# Side-chain replacements in a minibinder against ribosomal protein uS19

The target was small ribosomal subunit protein uS19 from *Thermococcus kodakarensis*.

Target sequence: MARKKEFRYRGYTLDELLNMSLEEFAKLLPSRQRRSLKRGLSPEQKKLLRKIRLAKKGKYNKPIRTHSRDMIVLPEMVGMTIHVYNGKEFVPVEIKEEMIGHYLGEFAMTRKVVQHGSPGVGATRSSMFVAVK

Starting binder sequence: SEKMEEEMAGLSYEDAKVIYEGNAEDPNISPEVLRKLRALHRELRRSSARTMRAVKKRMYRFMLKNGMVHDDQ

Predicted starting complex, target first:
């Protein structure tokens, strides 16, 4: 009886993704994300990954906080809650299967500043002021 | 608890450091407990391969005694 939503990323199940090396997984990503992972994780990104792995083993019990908004969501992060900085505060983000391959910061939204739609920004240009005539 | 202690002793220095830092950043930690935790971390940093395992066990026991790590089960 299939109770679970059938998640697949580029045709792979979560279990298959978890068995991949980071290099293998990187090949499935869009070009930008792939290049980022091939370049290697930053020291802060490595620290985040260490915390995640320790937490999965029950050895890290503090809230996982990070400023690394550019960290790509890896399959091993699914089911974890990561507190991601949005410029003002840490926002708790529960990692779901559908988030794999995205940047972590996509899910820790900054506060909305404008509610008037995108065209409003362009309307304040010099051309609008000159059109007094 | 004994299993957790042995697993702690087997961690790399970098993994032990991450655990230490997480506990040292606890806003509820008393200054006295923080001072002792820092001393244990300094000892860990200075330890040889032979002594590092024992220092990690002592650090874990100290953290457990002071409520810094939870063995929920």
């Amino acid at each position: 009886m299939a109770r679970k939503k059938e998640f697949r990323y580029r045709g792979y199940t979560l279990d298959e993704l978890l068995n991949m090396s980071l290099e293998e997984f990187a090949k499935l990503l869009p070009s930008r994300q792939r290049r980022s992972l091939k370049r290697g994780l930053s020291p802060e990104q490595k620290k985040l990954l260490r915390k995640i792995r320790l937490a999965k083993k029950g050895k890290y019990n503090k809230p996982i906080r990070t400023h690394s908004r550019d960290m790509i969501v890896l399959p091993e992060m699914v089911g974890m809650t990561i507190h991601v900085y949005n410029g003002k505060e840490f926002v708790p983000v529960e990692i779901k299967e559908e988030m794999i391959g995205h940047y972590l910061g996509e899910f820790a939204m900054t506060r909305k500043v404008v509610q008037h739609g995108s065209p409003g920004v362009g309307a304040t240009r010099s051309s609008m002021f000159v059109a007094v005539k | 608890s004994e299993k957790m202690e042995e697993e702690m002793a087997g961690l790399s220095y970098e993994d032990a450091k991450v655990i230490y830092e997480g506990n040292a950043e606890d806003p509820n930690i008393s200054p006295e407990v923080l001072r002792k935790l820092r001393a244990l971390h300094r000892e860990l940093r200075r330890s040889s391969a032979r002594t590092m395992r024992a220092v990690k066990k002592r650090m874990y026991r100290f953290m457990l005694k002071n409520g810094m790590v939870h063995d929920d089960q």

All structures and outcomes described here came from computational predictions of the interface, and none was measured.

## Binder helix 2 and the target surface around Leu54

In step 1, E14A+I19L made predicted binding much weaker, and the starting design remained the reference, the best design so far. Binder Ile19 had rested against target Leu54 and Lys59, while binder Glu14 only grazed target Arg50. The variant could not be placed reliably on the target, so its contacts did not reveal which replacement was responsible.

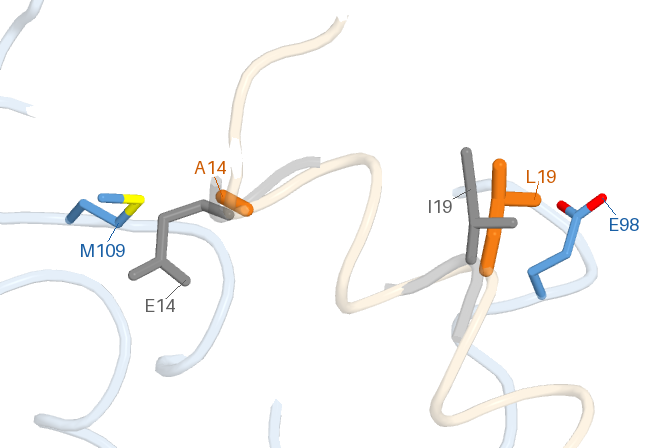
E14A+I19L near target Glu98 and Met109, with the old binder laid onto the new pose (old side chains gray, new ones orange, target residues blue). Each close-up shows one of several predicted models, with close polar atoms joined by dashes; the text goes by what most predictions agree on, which may be fewer bonds.

Step 2 applied I19L alone, which probably weakened the modelled interaction and was not kept. Binder Leu19 preserved the packing against target Leu54 and Lys59 and also reached Tyr60, so lost contacts were not the explanation. The β-branched shape of isoleucine may simply have fitted this surface better.

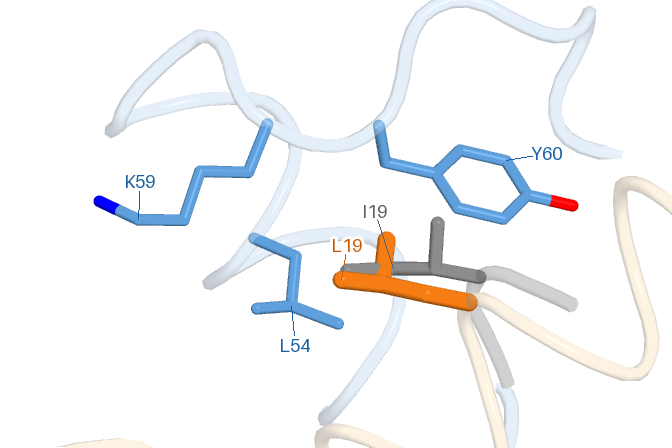
I19L with target Leu54, Lys59 and Tyr60.

M4E+G22A, in step 3, was predicted to destabilize the complex and was set aside. In the reference, binder Met4 lay at the edge of target Lys59, and binder Gly22 made glancing contact with target Tyr60 and Lys62. No dependable binding geometry emerged for the variant, and the effects of the added charge and the added methyl group could not be separated.

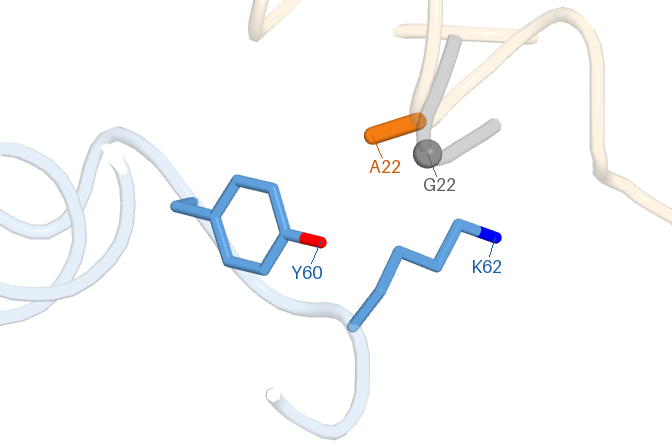
G22A with target Tyr60 and Lys62.

## Binder helix 1 and the tail, beside target Lys59 and Asn61

Step 4 introduced E7W+M8W, which was expected to reduce affinity and left the reference unchanged. Binder Glu7 had packed against target Lys59 and formed a salt bridge with it, whereas binder Met8 hardly reached that lysine. Tryptophan at position 7 could not supply the ion pair, a plausible cost, although the variant's position on the target was too uncertain to interpret.

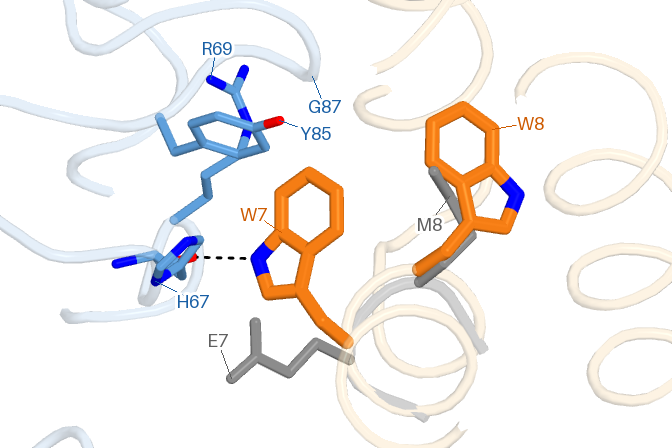
E7W+M8W near target His67, Arg69, Tyr85 and Gly87, with the old binder superimposed on the new pose.

With H70K in step 5, predicted binding was essentially unchanged, and the replacement was not retained. Histidine and lysine at this position in the binder's C-terminal tail both merely brushed target Asn61. Packing appeared between binder Asp15 and target Arg50, and between binder Gln73 and target Gly58, without evident benefit.

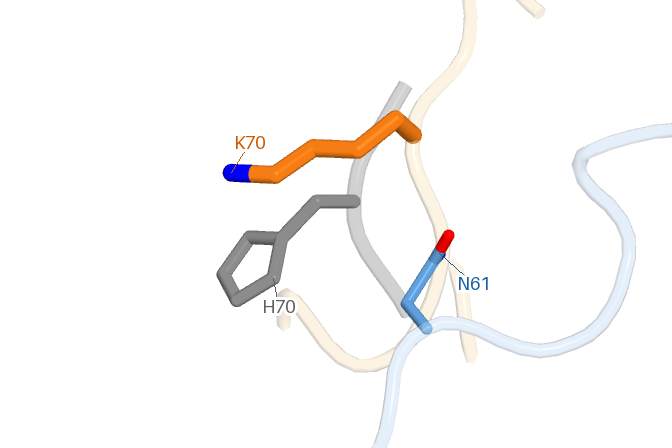
H70K with target Asn61.

In step 6, M8W alone made the modelled interaction much stronger, and this variant became the reference. Where the methionine had made marginal contact, binder Trp8 lay against target Lys59. A broad indole ring can cover the aliphatic stem of a lysine and attract its charge, which may account for the gain. The result also pointed to E7W as the harmful replacement in step 4.

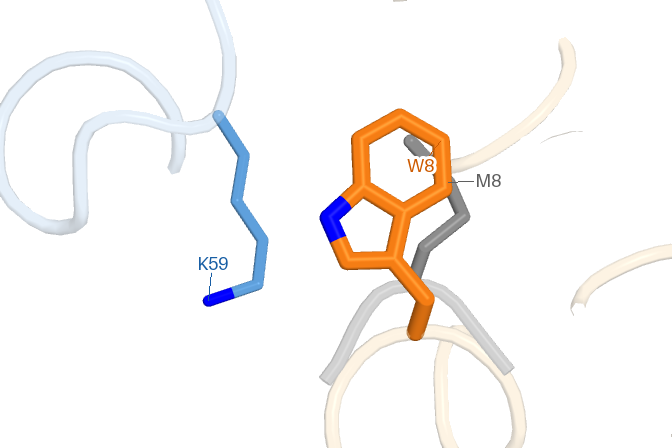
M8W with target Lys59.

## Target Lys51 and the loop from Lys59 to Lys62

Step 7 combined A16F+G22D+H70D, which was expected to enhance affinity slightly, and all three were carried forward. Binder Asp22 replaced the faint contacts of glycine with a salt bridge to target Lys51, and both hydrogen-bonded to and packed against target Tyr60. Binder Asp70 engaged target Asn61 through a hydrogen bond and packing, while binder position 16 still made no persistent contact.

Hydrogen bonds also formed from binder Ser12 to target Arg50 and from binder Asn23 to target Lys62. However, binder Val18 came away from target Leu54 and Tyr60, and binder Ile19 from target Lys59. This exchange of packing for polar contacts may explain why the gain was small.

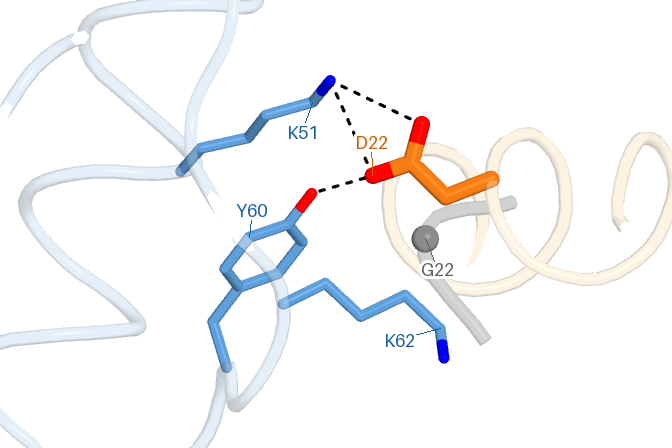
G22D with target Lys51, Tyr60 and Lys62.

M4D+E7Q+Q73E, in step 8, left the modelled interaction about as strong as before and was not adopted. Binder Gln7 hydrogen-bonded to target Lys59 in place of the salt bridge, and binder Asp72 formed an ion pair with that lysine, perhaps compensating. Binder positions 4 and 73 lost their tenuous contacts with target Lys59 and Lys57, respectively.

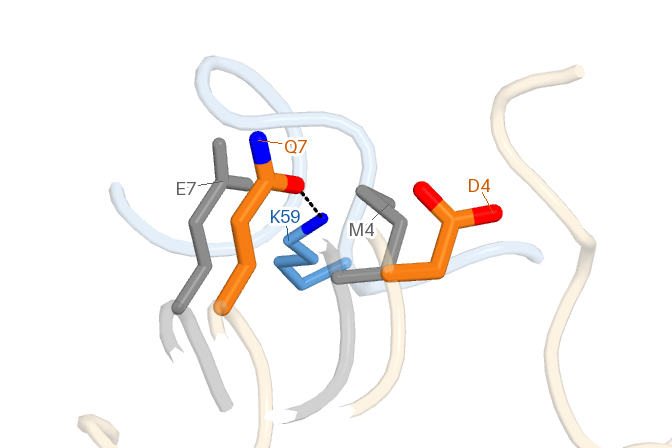
M4D+E7Q with target Lys59.

Step 9, W8Y+D22A, had no clear effect on predicted affinity, so the reference stood. Binder Tyr8 did not maintain the tryptophan's contact with target Lys59. Binder Ala22 gave up the aspartate's polar bonds but nestled against target Tyr60 and Lys62, and binder Val18 and Ile19 recovered the packing lost in step 7. Meanwhile, binder Leu11, Glu21 and Asn23 lost their links to target Lys59, Lys47 and Lys62, respectively. Gains and losses may have cancelled.

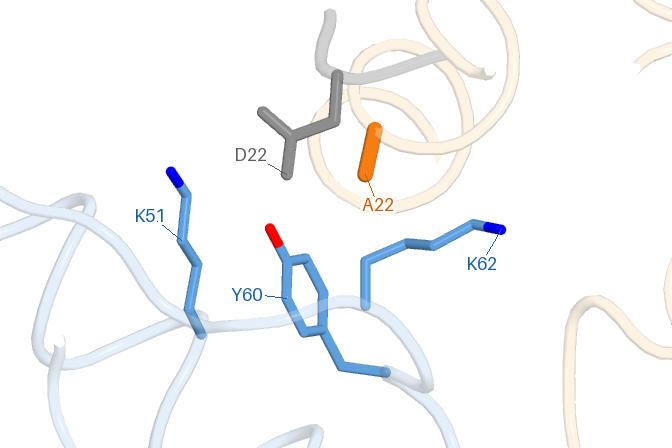
D22A with target Lys51, Tyr60 and Lys62.

In step 10, W8D+E14Y+D22E was predicted to destabilize the complex greatly and was discarded. Binder Trp8 had covered target Lys59, binder Glu14 had leaned on target Arg50, and binder Asp22 had bonded to target Lys51 and Tyr60. With all of them altered, the model found no convincing arrangement. Removing the indole was a likely contributor, but this step did not isolate it.

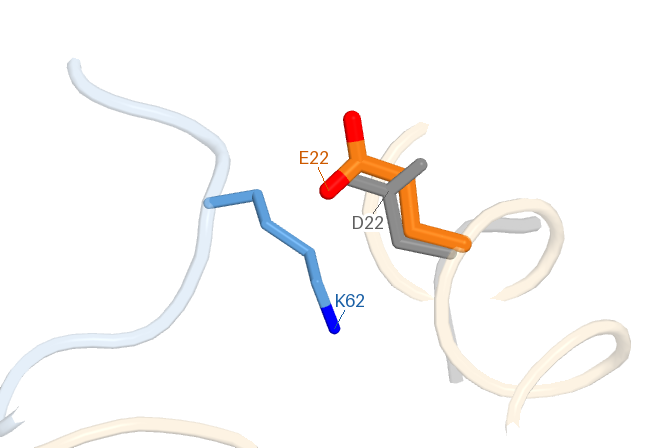
D22E near target Lys62, with the old binder overlaid on the new pose.

Predicted binding was weaker after D22E+V69L in step 11, and neither replacement was kept. Binder Glu22 retained the salt bridge to target Lys51 and the hydrogen bond to Tyr60, but its packing moved from Tyr60 to Lys62. Binder Leu69 lost the valine's light contact with target Asn61, and binder Asp70 switched to a backbone hydrogen bond with that residue. Either shift could have been costly, even though binder Val18 regained target Leu54.

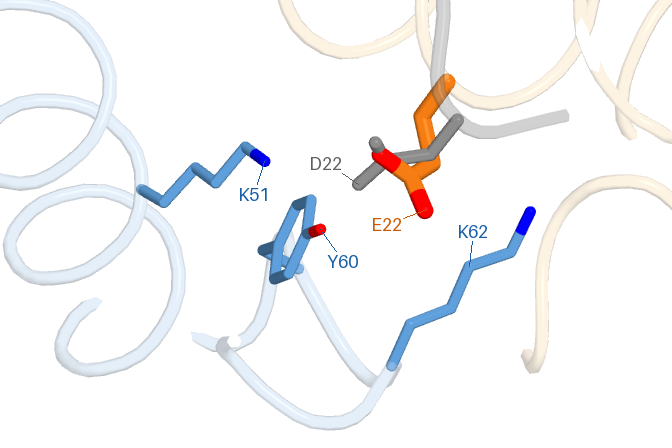
D22E with target Lys51, Tyr60 and Lys62.

Step 12, M4E+V69H, was expected to reduce affinity sharply and was rejected. Binder Glu4 stayed peripheral, whereas binder His69 packed against target Lys59 and Tyr60 and hydrogen-bonded to the Lys59 backbone. Binder Met68 gained a backbone hydrogen bond with target Lys62, binder Asp70 switched as in step 11, and binder Asp22 lost its packing against target Tyr60. These mixed changes did not explain so large a decline.

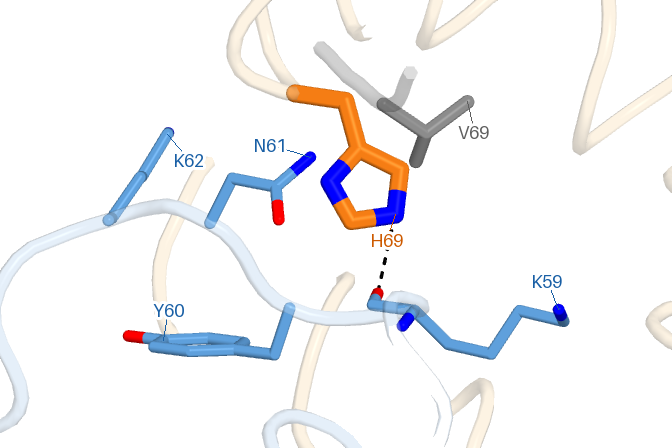
V69H with target Lys59, Tyr60, Asn61 and Lys62.

## The target helix and adjoining loop, opposite binder helices 1 and 2

V18H, in step 13, made the modelled interaction far weaker, so valine was retained. Binder Val18 had sat against target Arg50 and Lys51, and the histidine variant had no well-defined placement. A compact hydrophobic group probably suited the aliphatic stems of these basic residues better than a larger, polar ring.

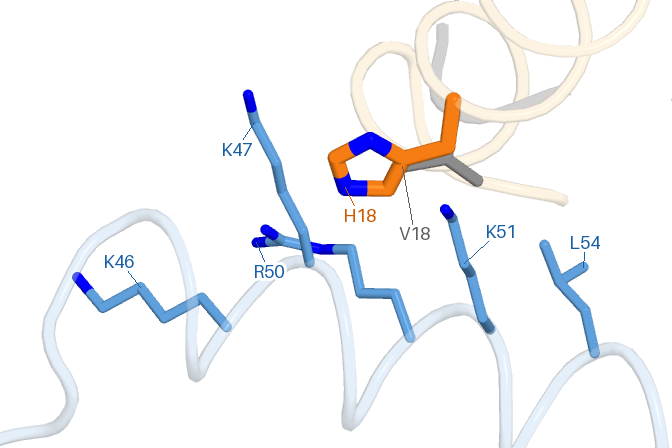
V18H with target Lys46, Lys47, Arg50, Lys51 and Leu54.

In step 14, D22A+H41F was predicted to stabilize the complex and became the reference. Binder Ala22 again traded polar bonds with target Lys51 and Tyr60 for packing against Tyr60 and Lys62. Binder Asp26 gained a salt bridge to target Lys62, and binder Met68 a backbone hydrogen bond with target Asn61. Position 41, in binder helix 3, had no lasting target contact before or after, so any effect there was presumably indirect. Neither replacement could be credited alone, but the ion pair with target Lys51 was evidently dispensable.

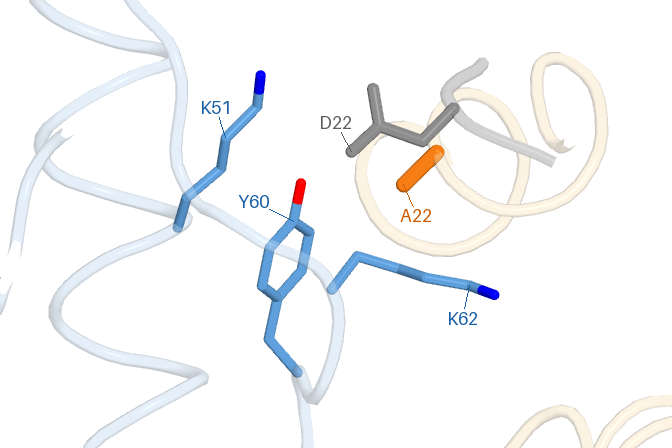
D22A beside target Lys51, Tyr60 and Lys62.

Step 15 made the single replacement W8D, which weakened predicted binding and was not carried forward. Despite its complementary charge, binder Asp8 did not engage target Lys59 as the tryptophan had. The salt bridge from binder Glu7 to that lysine and the packing of binder Leu11 against target Leu54 also disappeared, and new contacts elsewhere did not make up the difference. This suggested that the indole supported neighbouring interactions as well as its own.

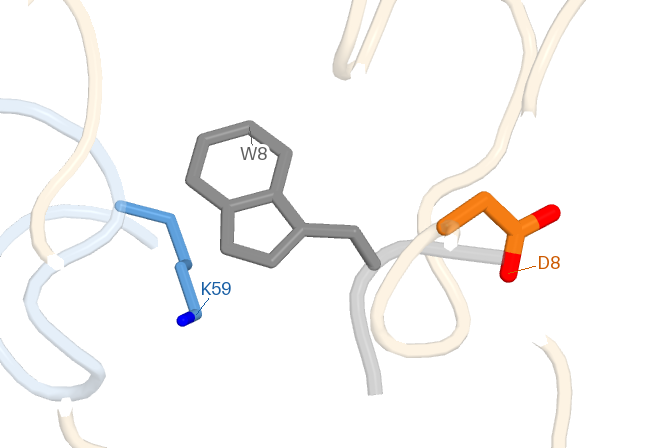
W8D with target Lys59.

S12E+I19W, in step 16, was expected to reduce affinity, and the reference was kept. Binder Glu12 converted the serine's hydrogen bond with target Arg50 into a salt bridge. Binder Trp19, however, only skimmed target Lys59, whereas isoleucine had fitted against both Leu54 and Lys59. Binder Val18 shifted from target Lys47 toward Leu54 and Tyr60. A poor fit of the large ring was plausible, although a cost from S12E could not be excluded.

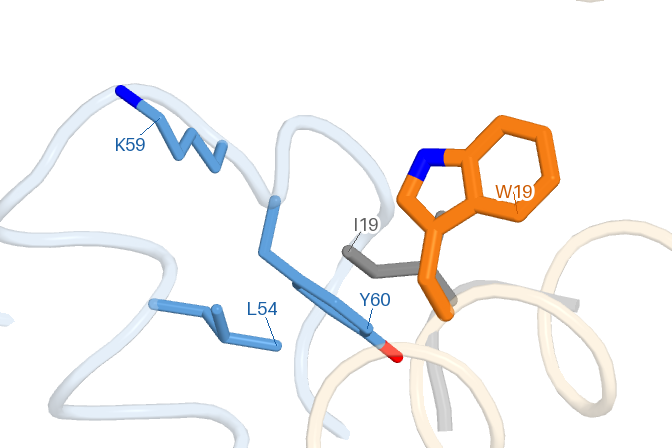
I19W with target Leu54, Lys59 and Tyr60.

## The surface around target Tyr60 and Asn61

In step 17, the binder replacements R50K+D70H strengthened the modelled interaction, and both entered the reference. Binder position 50, in a loop, had no sustained target contact as either arginine or lysine. Restoring binder His70 left only slight contact with target Asn61 in place of the hydrogen bond and packing, while binder Asp26 gained packing against target Lys62. The contacts offered no clear explanation for the improvement.

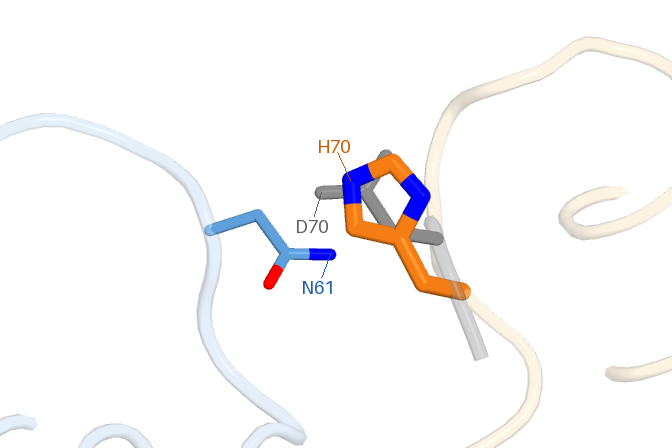
D70H with target Asn61.

Step 18, W8Q+A22Y, made predicted binding much weaker and was not adopted. The reference had placed binder Trp8 against target Lys59 and binder Ala22 against target Tyr60 and Lys62, but the variant could not be positioned with confidence. Loss of the indole and crowding by tyrosine at a site previously filled by a methyl group may both have contributed.

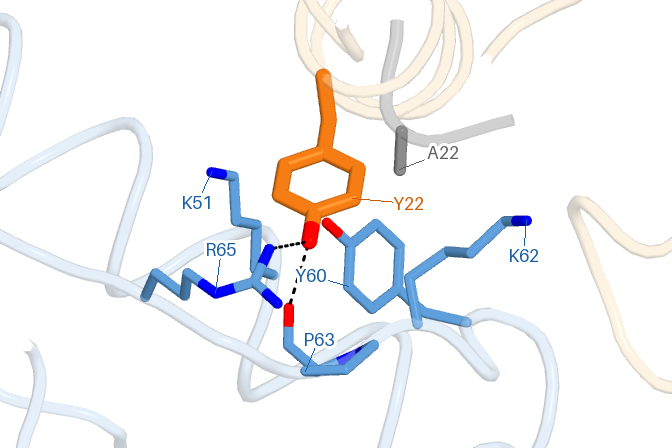
A22Y with target Lys51, Tyr60, Lys62, Pro63 and Arg65.

## The interface as a whole

The best design was that of step 17, which differed from the start by M8W+A16F+G22A+H41F+R50K. Its interface was modelled with confidence, and its predicted binding was much stronger than that of the starting design.

Final binder sequence: SEKMEEEWAGLSYEDFKVIYEANAEDPNISPEVLRKLRALFRELRRSSAKTMRAVKKRMYRFMLKNGMVHDDQ

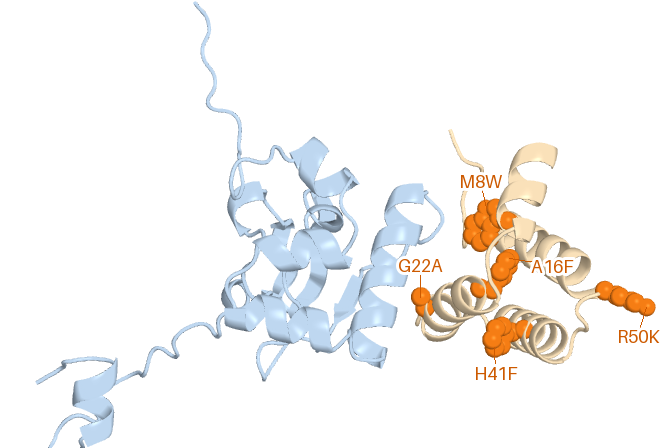
The whole final complex, with the target pale blue, the binder pale orange and side chains that differ from the start shown as orange spheres.

The predictions favored hydrophobic packing against target Leu54 and the stems of nearby basic residues, bordered by acidic side chains. The clearest preference was for tryptophan at binder position 8, against target Lys59, where both methionine and aspartate gave weaker predicted binding. Compact, branched side chains suited binder helix 2, with Val18 against target Lys47, Arg50 and Lys51, and Ile19 joining binder Leu11 on target Leu54. At binder position 22, facing target Tyr60 and Lys62, alanine and aspartate each appeared in improved designs, but neither was tested alone, and alanine's outcome varied with the rest of the sequence.

Around this core, binder Glu7, Asp15, Glu21 and Asp26 formed salt bridges with target Lys59, Arg50, Lys47 and Lys62, respectively. Binder Ser12 added a hydrogen bond to target Arg50, and binder Met68 a backbone hydrogen bond with target Asn61.

The predictions disfavored histidine at binder position 18, aspartate at 8 and probably leucine at 19. On evidence from combined replacements only, they also argued against tryptophan at 7 or 19, glutamate or tyrosine at 22, glutamate at 4, and larger residues at 69. Although the site was rich in lysine and arginine, the predictions favored preserving well-fitted packing over simply adding negative charge or further polar contacts.